A phenylalanine, set between an arginine and an aspartate, is the landmark of this largely helical site on a MADS-box domain-containing protein from Capsicum.

Target sequence: MTKKGVRTTRNLDSKIKKATLEKRFQSLCKKAKELSILCDTEVGIIAFSHAENDIFAWPSVIQAIDRVKNYLACVETKKPVKFQKHETYLQSILDAQEKYIDQMEQNVEKMEMENLFRELVNARKRFDELEDREIKGLLKLFAVKRTKLEEKKKQLKQNI

The starting design, a three-helix minibinder of 64 residues: SELLREKRKEIREMSSSSDDDDDKKRVRLLFEVLEAIEERVQEIREINSSEMSDEELIEMLQNI

The predicted pose of the binder on its target:
Amino acid sequence: MTKKGVRTTRNLDSKIKKATLEKRFQSLCKKAKELSILCDTEVGIIAFSHAENDIFAWPSVIQAIDRVKNYLACVETKKPVKFQKHETYLQSILDAQEKYIDQMEQNVEKMEMENLFRELVNARKRFDELEDREIKGLLKLFAVKRTKLEEKKKQLKQNI
Amino acid sequence: SELLREKRKEIREMSSSSDDDDDKKRVRLLFEVLEAIEERVQEIREINSSEMSDEELIEMLQNI
Repeated sequence: MTKKGVRTTRNLDSKIKKATLEKRFQSLCKKAKELSILCDTEVGIIAFSHAENDIFAWPSVIQAIDRVKNYLACVETKKPVKFQKHETYLQSILDAQEKYIDQMEQNVEKMEMENLFRELVNARKRFDELEDREIKGLLKLFAVKRTKLEEKKKQLKQNI
Repeated sequence: SELLREKRKEIREMSSSSDDDDDKKRVRLLFEVLEAIEERVQEIREINSSEMSDEELIEMLQNI
């Protein structure tokens, strides 16, 4: 009777690890869907890929994040101190992303109104063609410009 | 200010053809936009303490 000697297996290369992760993740998602249906339970999966700095999520990134938020709301007082610090860190990232998205939306609206003003000045658009949203947007634009001009006036006064 | 005068005339033509209250409210809002432009142009003129054409002032307003 000969025992096969225990041999340290070579580390799998990153190609094999990536293919295994993808296959296993798909199987996990199938099981998560089955569990969700059978047990009437919301299931969310988030996995991080260090190689791509990517997130794998099921059912979607938005839905998985929402389910994490719901979980945190339900059990926020029972977590270890170390886990609580991680949740605070994750919440700060989500808050920063929401702020960034809000800033992008504001910048897009600003650019739209600036282009609209140029069209009016260049006679490519008439005032009677303006919709209510466009009128309100232009009024906001000029209120912001008023604030910038008031700041410039203050700077001129302080320099004397 | 010839440009602003043309735009004011344009709004007045719209107002004279307006029949309902929603159109009158919209015309009033359009005059508010024109007044906002006129006020900003005047503020830029005051800040620069120089004689600039309306076209130059409007271009500065576009770039703020």

All structures and binding effects here are computed rather than measured. Each variant mutates the incumbent, the best binder so far.

## Variant 1

Problem: What do E10Y, E43Q, I47V and I64Q do to the starting design?

Solution: The variant is predicted to bind far more weakly. Originally, binder Glu10 forms a salt bridge with target Arg126, while binder Ile47 and Ile64 meet target Leu149. Losing charge and hydrophobic surface may hurt, but the variant cannot be placed reliably.

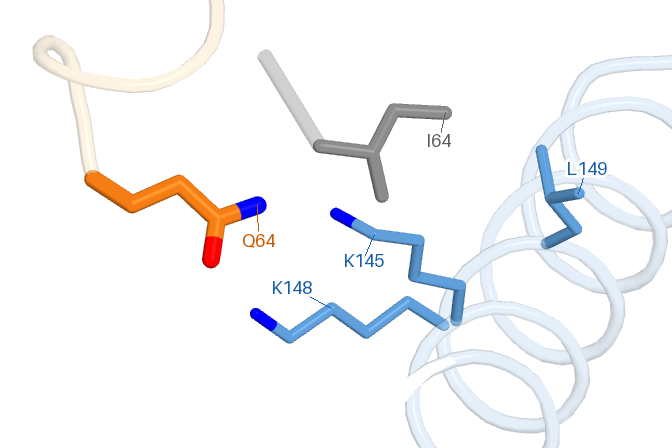
I64Q overlaid on the incumbent's pose, with the old side chain gray, the new one orange and target Lys145, Lys148 and Leu149 blue. Only one of the repeated predictions is pictured each time, with dashes for its possible hydrogen bonds; the text counts only contacts that most of the models share.

## Variant 2

Problem: How does helix 2 take I37W and I47E?

Solution: This pair is predicted to bind much more weakly, with no dependable pose. Binder Ile37 normally rests against target Phe117 and Phe142, and binder Ile47 against target Leu149 and Leu156. Tryptophan may crowd the first patch, and glutamate may be too polar for the second.

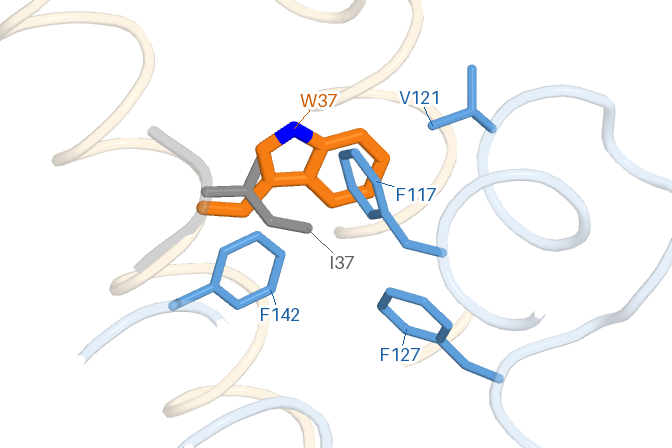
I37W among target Phe117, Val121, Phe127 and Phe142.

## Variant 3

Problem: What follows from R26I, L30T, E43D and L61I?

Solution: The design is predicted to bind far more weakly. Binder Arg26 hydrogen-bonds to the target backbone at Asp128 and Leu130, which an isoleucine side chain cannot do. Threonine also offers target Phe127 less hydrophobic surface than binder Leu30. The new geometry is uncertain, so both explanations are tentative.

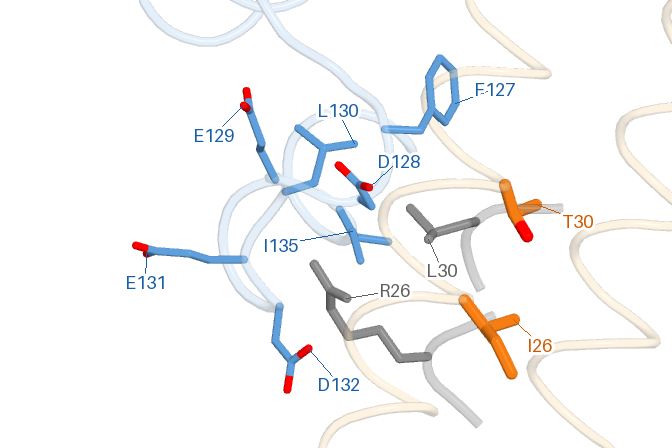
R26I and L30T overlaid on the incumbent's pose, near target Phe127, Asp128, Leu130 and Asp132.

## Variant 4

Problem: How do M14L, E32K, V33F and E46R fare together?

Solution: They give a binder predicted to bind much more weakly, its placement unresolved. Binder Val33 fits against target Phe127, Leu138 and Leu139, where phenylalanine may be too bulky. The added positive charges could also suit this lysine-rich target poorly.

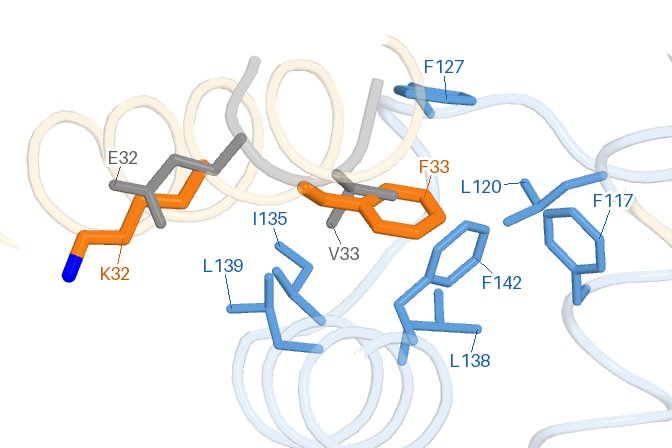
V33F and E32K beside target Phe127, Leu138 and Leu139.

## Variant 5

Problem: What about R40T in helix 2 with Q62N in helix 3?

Solution: This variant is predicted to bind more weakly. Binder Arg40 lies along target Phe142, Arg146 and Leu149, whereas threonine reaches only Phe142. Binder Asn62 keeps target Phe117 and adds Arg118. The lost packing at position 40 may outweigh any relief from repulsion between the arginines.

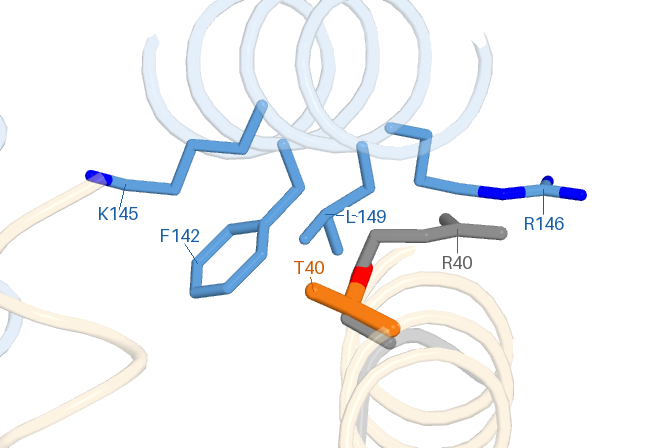
R40T with target Phe142, Arg146 and Leu149.

## Variant 6

Problem: What is the effect of E10Y, L30I, V33I and Q62R?

Solution: The result is predicted to bind far more weakly. Binder Leu30 and Val33 both touch target Phe127 in the incumbent, so even conservative changes of shape might disturb the fit. Without a trustworthy pose, their effect cannot be separated from the charge changes.

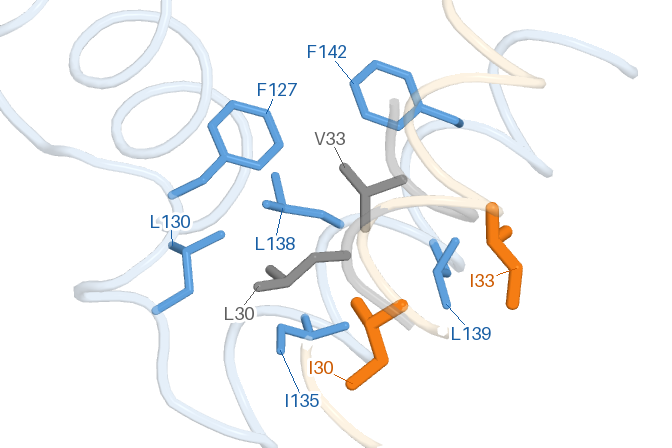
V33I and L30I superimposed on the incumbent's pose, near target Phe127, Ile135 and Leu139.

## Variant 7

Problem: Where do L30V and R40D leave the design?

Solution: It is predicted to bind much more weakly, and its new contacts are unclear. Both side chains shorten, possibly pulling binder position 30 away from target Leu130 and Ile135, and position 40 away from target Phe142. A charge complementary to target Arg146 does not rescue the pair.

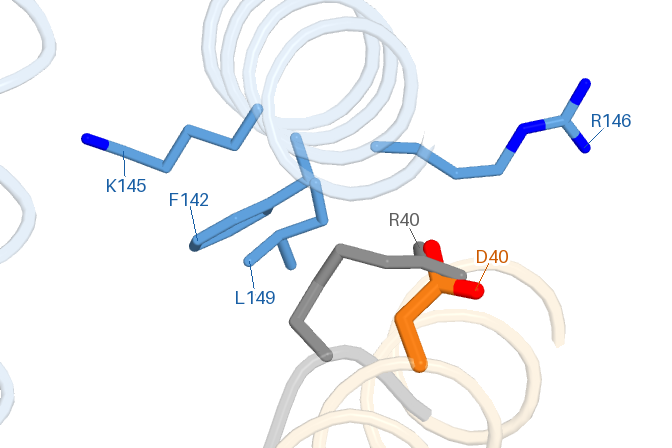
R40D overlaid on the incumbent's pose, beside target Phe142, Arg146 and Leu149.

## Variant 8

Problem: How does the binder respond to L30E and E43D?

Solution: It is predicted to bind more weakly, in an uncertain orientation. Binder Glu43 only grazes the target, while binder Leu30 nestles among target Phe127, Leu130 and Ile135. Placing a charge in that hydrophobic cluster seems the likelier cost.

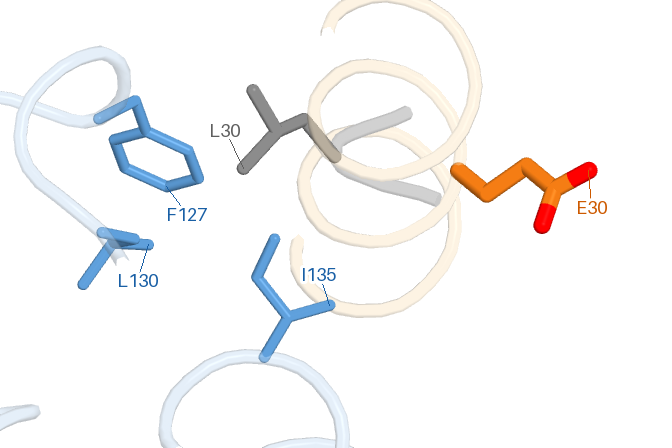
L30E superimposed on the incumbent's pose, among target Phe127, Leu130 and Ile135.

## Variant 9

Problem: What happens with L3P in helix 1 and A36V in helix 2?

Solution: The variant is predicted to bind more weakly. Binder Leu3 hardly reaches target Val121, but proline could unsettle the helix. Binder Ala36 sits against target Phe142, where valine may lack room. No reliable pose is available to check either idea.

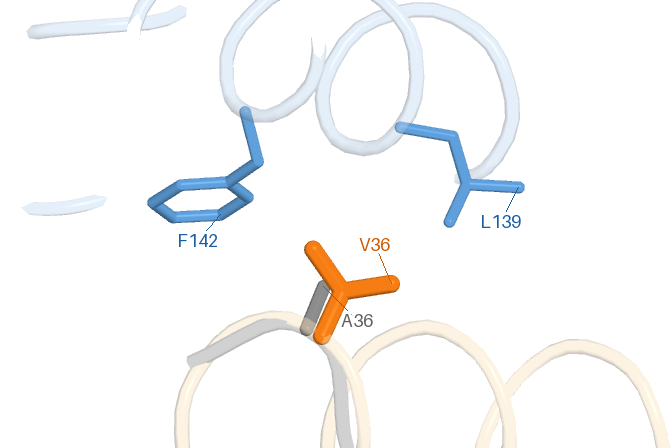
A36V beside target Leu139 and Phe142.

## Variant 10

Problem: What do R40L and E43I do on helix 2?

Solution: The design is predicted to bind far more tightly and becomes the incumbent, carrying both forward. Binder Leu40 keeps arginine's contacts with target Phe142, Arg146 and Leu149, adds Lys145, and removes a positive charge beside Arg146. Binder Ile43 settles against target Arg146 and Leu149, which glutamate only brushed. Binder Glu39 also gains a salt bridge to target Arg146.

Lysine and arginine have long hydrocarbon stems, so this positively charged stretch probably welcomes hydrophobic partners. Neither mutation can be credited alone.

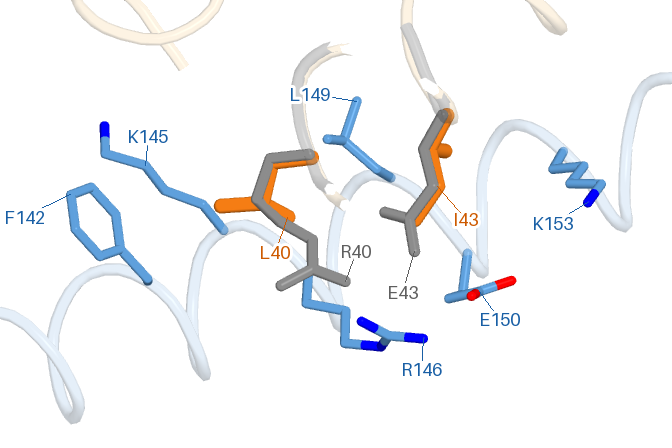
R40L and E43I with target Phe142, Lys145, Arg146 and Leu149.

## Variant 11

Problem: How do K7F, E39T, E55Q and I64V affect the new incumbent?

Solution: The variant is predicted to bind more tightly, and all four are kept. Binder Phe7 touches target Leu120 as well as Phe127, which lysine already reached. Binder Thr39 gives up the salt bridge to target Arg146, binder Gln55 makes no lasting contact, and binder Val64 preserves isoleucine's contacts. The wider hydrophobic packing at position 7 is a plausible, though unisolated, contributor.

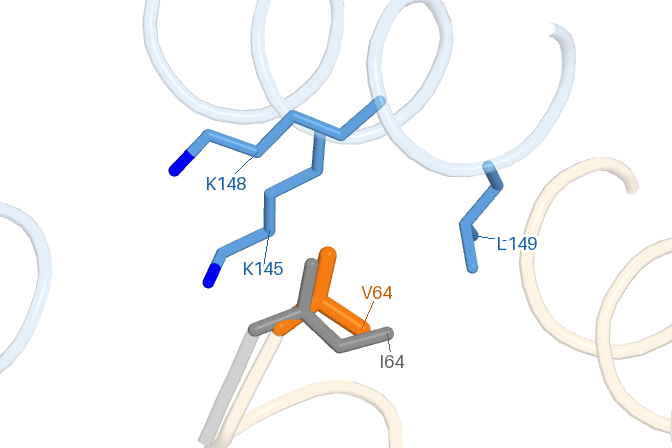
I64V beside target Lys145, Lys148 and Leu149.

## Variant 12

Problem: What comes of E10Q and V33A?

Solution: This design is predicted to bind more tightly and takes over as incumbent. Binder Gln10 retains a hydrogen bond to the backbone of target Phe127 while shedding the negative charge near target Asp128. Binder Ala33 keeps target Leu139 but lets go of Phe127 and Phe142, and binder Ile37 now reaches Phe127. Less repulsion, closer seating of helix 2, or both could explain the gain.

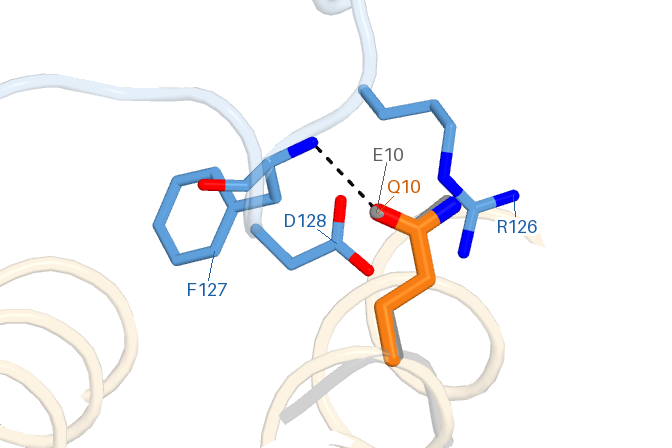
E10Q with target Arg126, Phe127 and Asp128.

## Variant 13

Problem: How does helix 2 handle L30H and A33W?

Solution: The variant is predicted to bind far more weakly. Binder Trp33 spreads beyond target Leu139 to residues including Phe117, Phe127 and Phe142, but binder Ala36 and Ile37 lose contacts with those same rings. Binder His30 also loses target Leu130. Tryptophan may gain its contacts by displacing its neighbours.

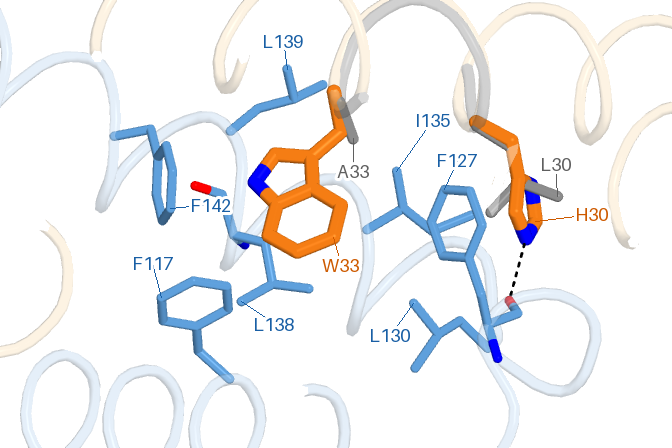
A33W and L30H among target Phe117, Phe127, Leu130 and Phe142.

## Variant 14

Problem: What if F7V is paired with L30W?

Solution: The pair is predicted to bind much more weakly. Binder Val7 no longer reaches target Leu120, and binder Trp30 trades target Leu130 for Asp128. Binder Gln10, Ile11 and Met14 lose contacts too, suggesting that helix 1 sits less snugly.

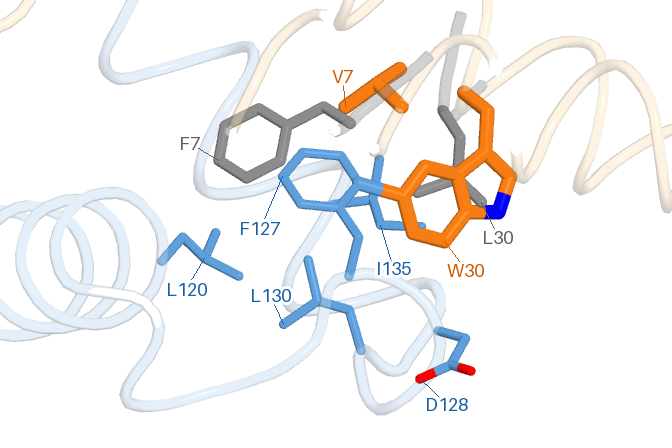
L30W and F7V near target Leu120, Phe127, Asp128 and Leu130.

## Variant 15

Problem: What do E46R in helix 2 and L61Y in helix 3 change?

Solution: The binder is predicted to bind far more weakly. Its Glu46 forms a salt bridge with target Lys153, and arginine puts a like charge there instead. Binder Tyr61 touches target Lys145 but loses the backbone hydrogen bond to it, along with leucine's packing against target Phe117. Either mutation could be costly.

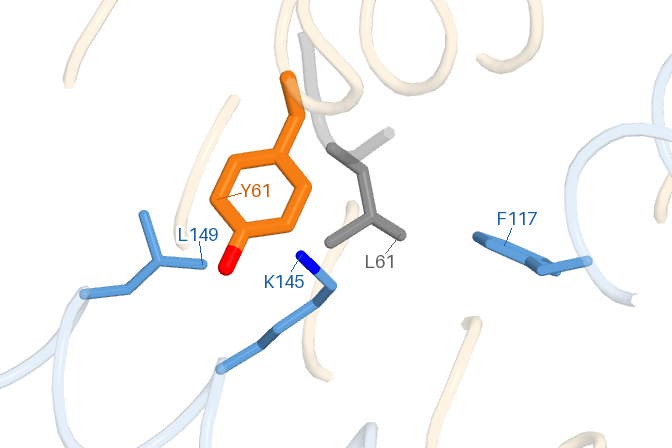
L61Y with target Phe117, Lys145 and Leu149.

## Variant 16

Problem: How does a variant with L34M and L61E compare?

Solution: It is predicted to bind much more weakly and has no well-defined pose. In the incumbent, binder Leu34 and Leu61 lean on target Phe127 and Phe117 respectively. Glutamate is probably a poor partner for an aromatic face, while methionine's part is unknown.

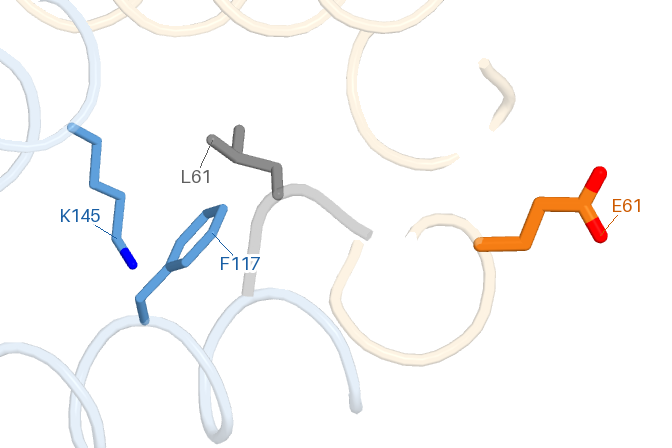
L61E overlaid on the incumbent's pose, near target Phe117 and Lys145.

## Variant 17

Problem: What results from Q10H and A33G?

Solution: This variant is predicted to bind far more weakly. Binder His10 loses glutamine's hydrogen bond to the backbone of target Phe127, and binder Gly33 only skims target Leu139. Glycine may also loosen helix 2, consistent with the contacts lost by binder Leu30 and Leu34.

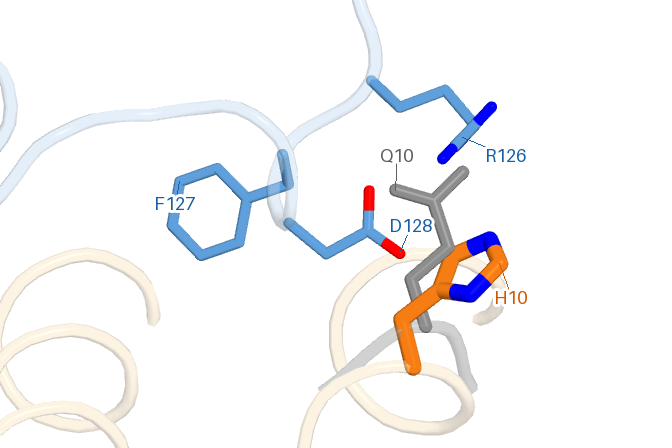
Q10H beside target Arg126, Phe127 and Asp128.

## Variant 18

Problem: What happens with L30F, A33E, L34S and Q62I?

Solution: The design is predicted to bind much more weakly, with its position in doubt. Binder Leu30, Ala33 and Leu34 together cover target Phe127, Ile135 and Leu139, a hydrophobic surface that may resist added bulk or polarity. The effect of replacing binder Gln62, against target Phe117 and Val121, remains unclear.

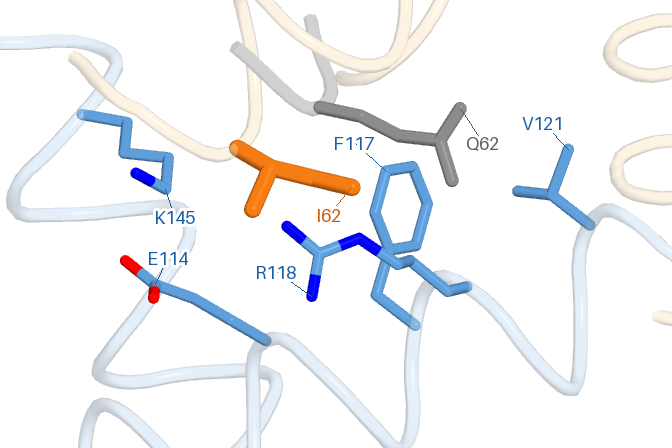
Q62I near target Phe117, Arg118 and Val121.

## What the target wants

The best design overall is variant 12, predicted to bind far more tightly than the start. It carries K7F, E10Q, V33A, E39T, R40L, E43I, E55Q and I64V.

Final sequence: SELLREFRKQIREMSSSSDDDDDKKRVRLLFEALEAIETLVQIIREINSSEMSDQELIEMLQNV

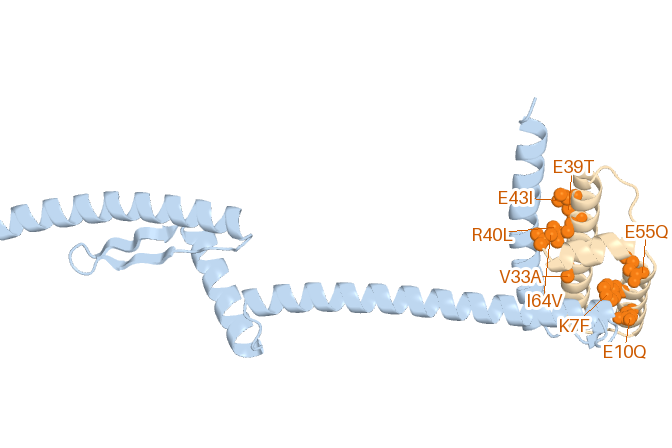
The final complex, with the target pale blue, the binder pale orange and side chains that differ from the start as orange spheres.

The predictions favor a hydrophobic binder face built on helix 2. Binder Phe7, Leu30, Leu34 and Ile37 surround target Phe127. Binder Leu40, Ile43, Ile44 and Ile47 follow the target helix from Phe142 to Leu156, and binder Leu61 covers target Phe117. Between these larger side chains, alanine suits binder positions 33 and 36. The favored polar contacts are hydrogen bonds from binder Gln10 and Arg26 to the target backbone, and a salt bridge from binder Glu46 to target Lys153.

Because mutations always come in groups, single-position preferences remain inferences. On that basis, the predictions favor keeping binder Leu30 and Leu61, and avoiding aromatics or glycine at 33, short polar side chains at 40, and like charges beside target Asp128, Arg146 and Lys153.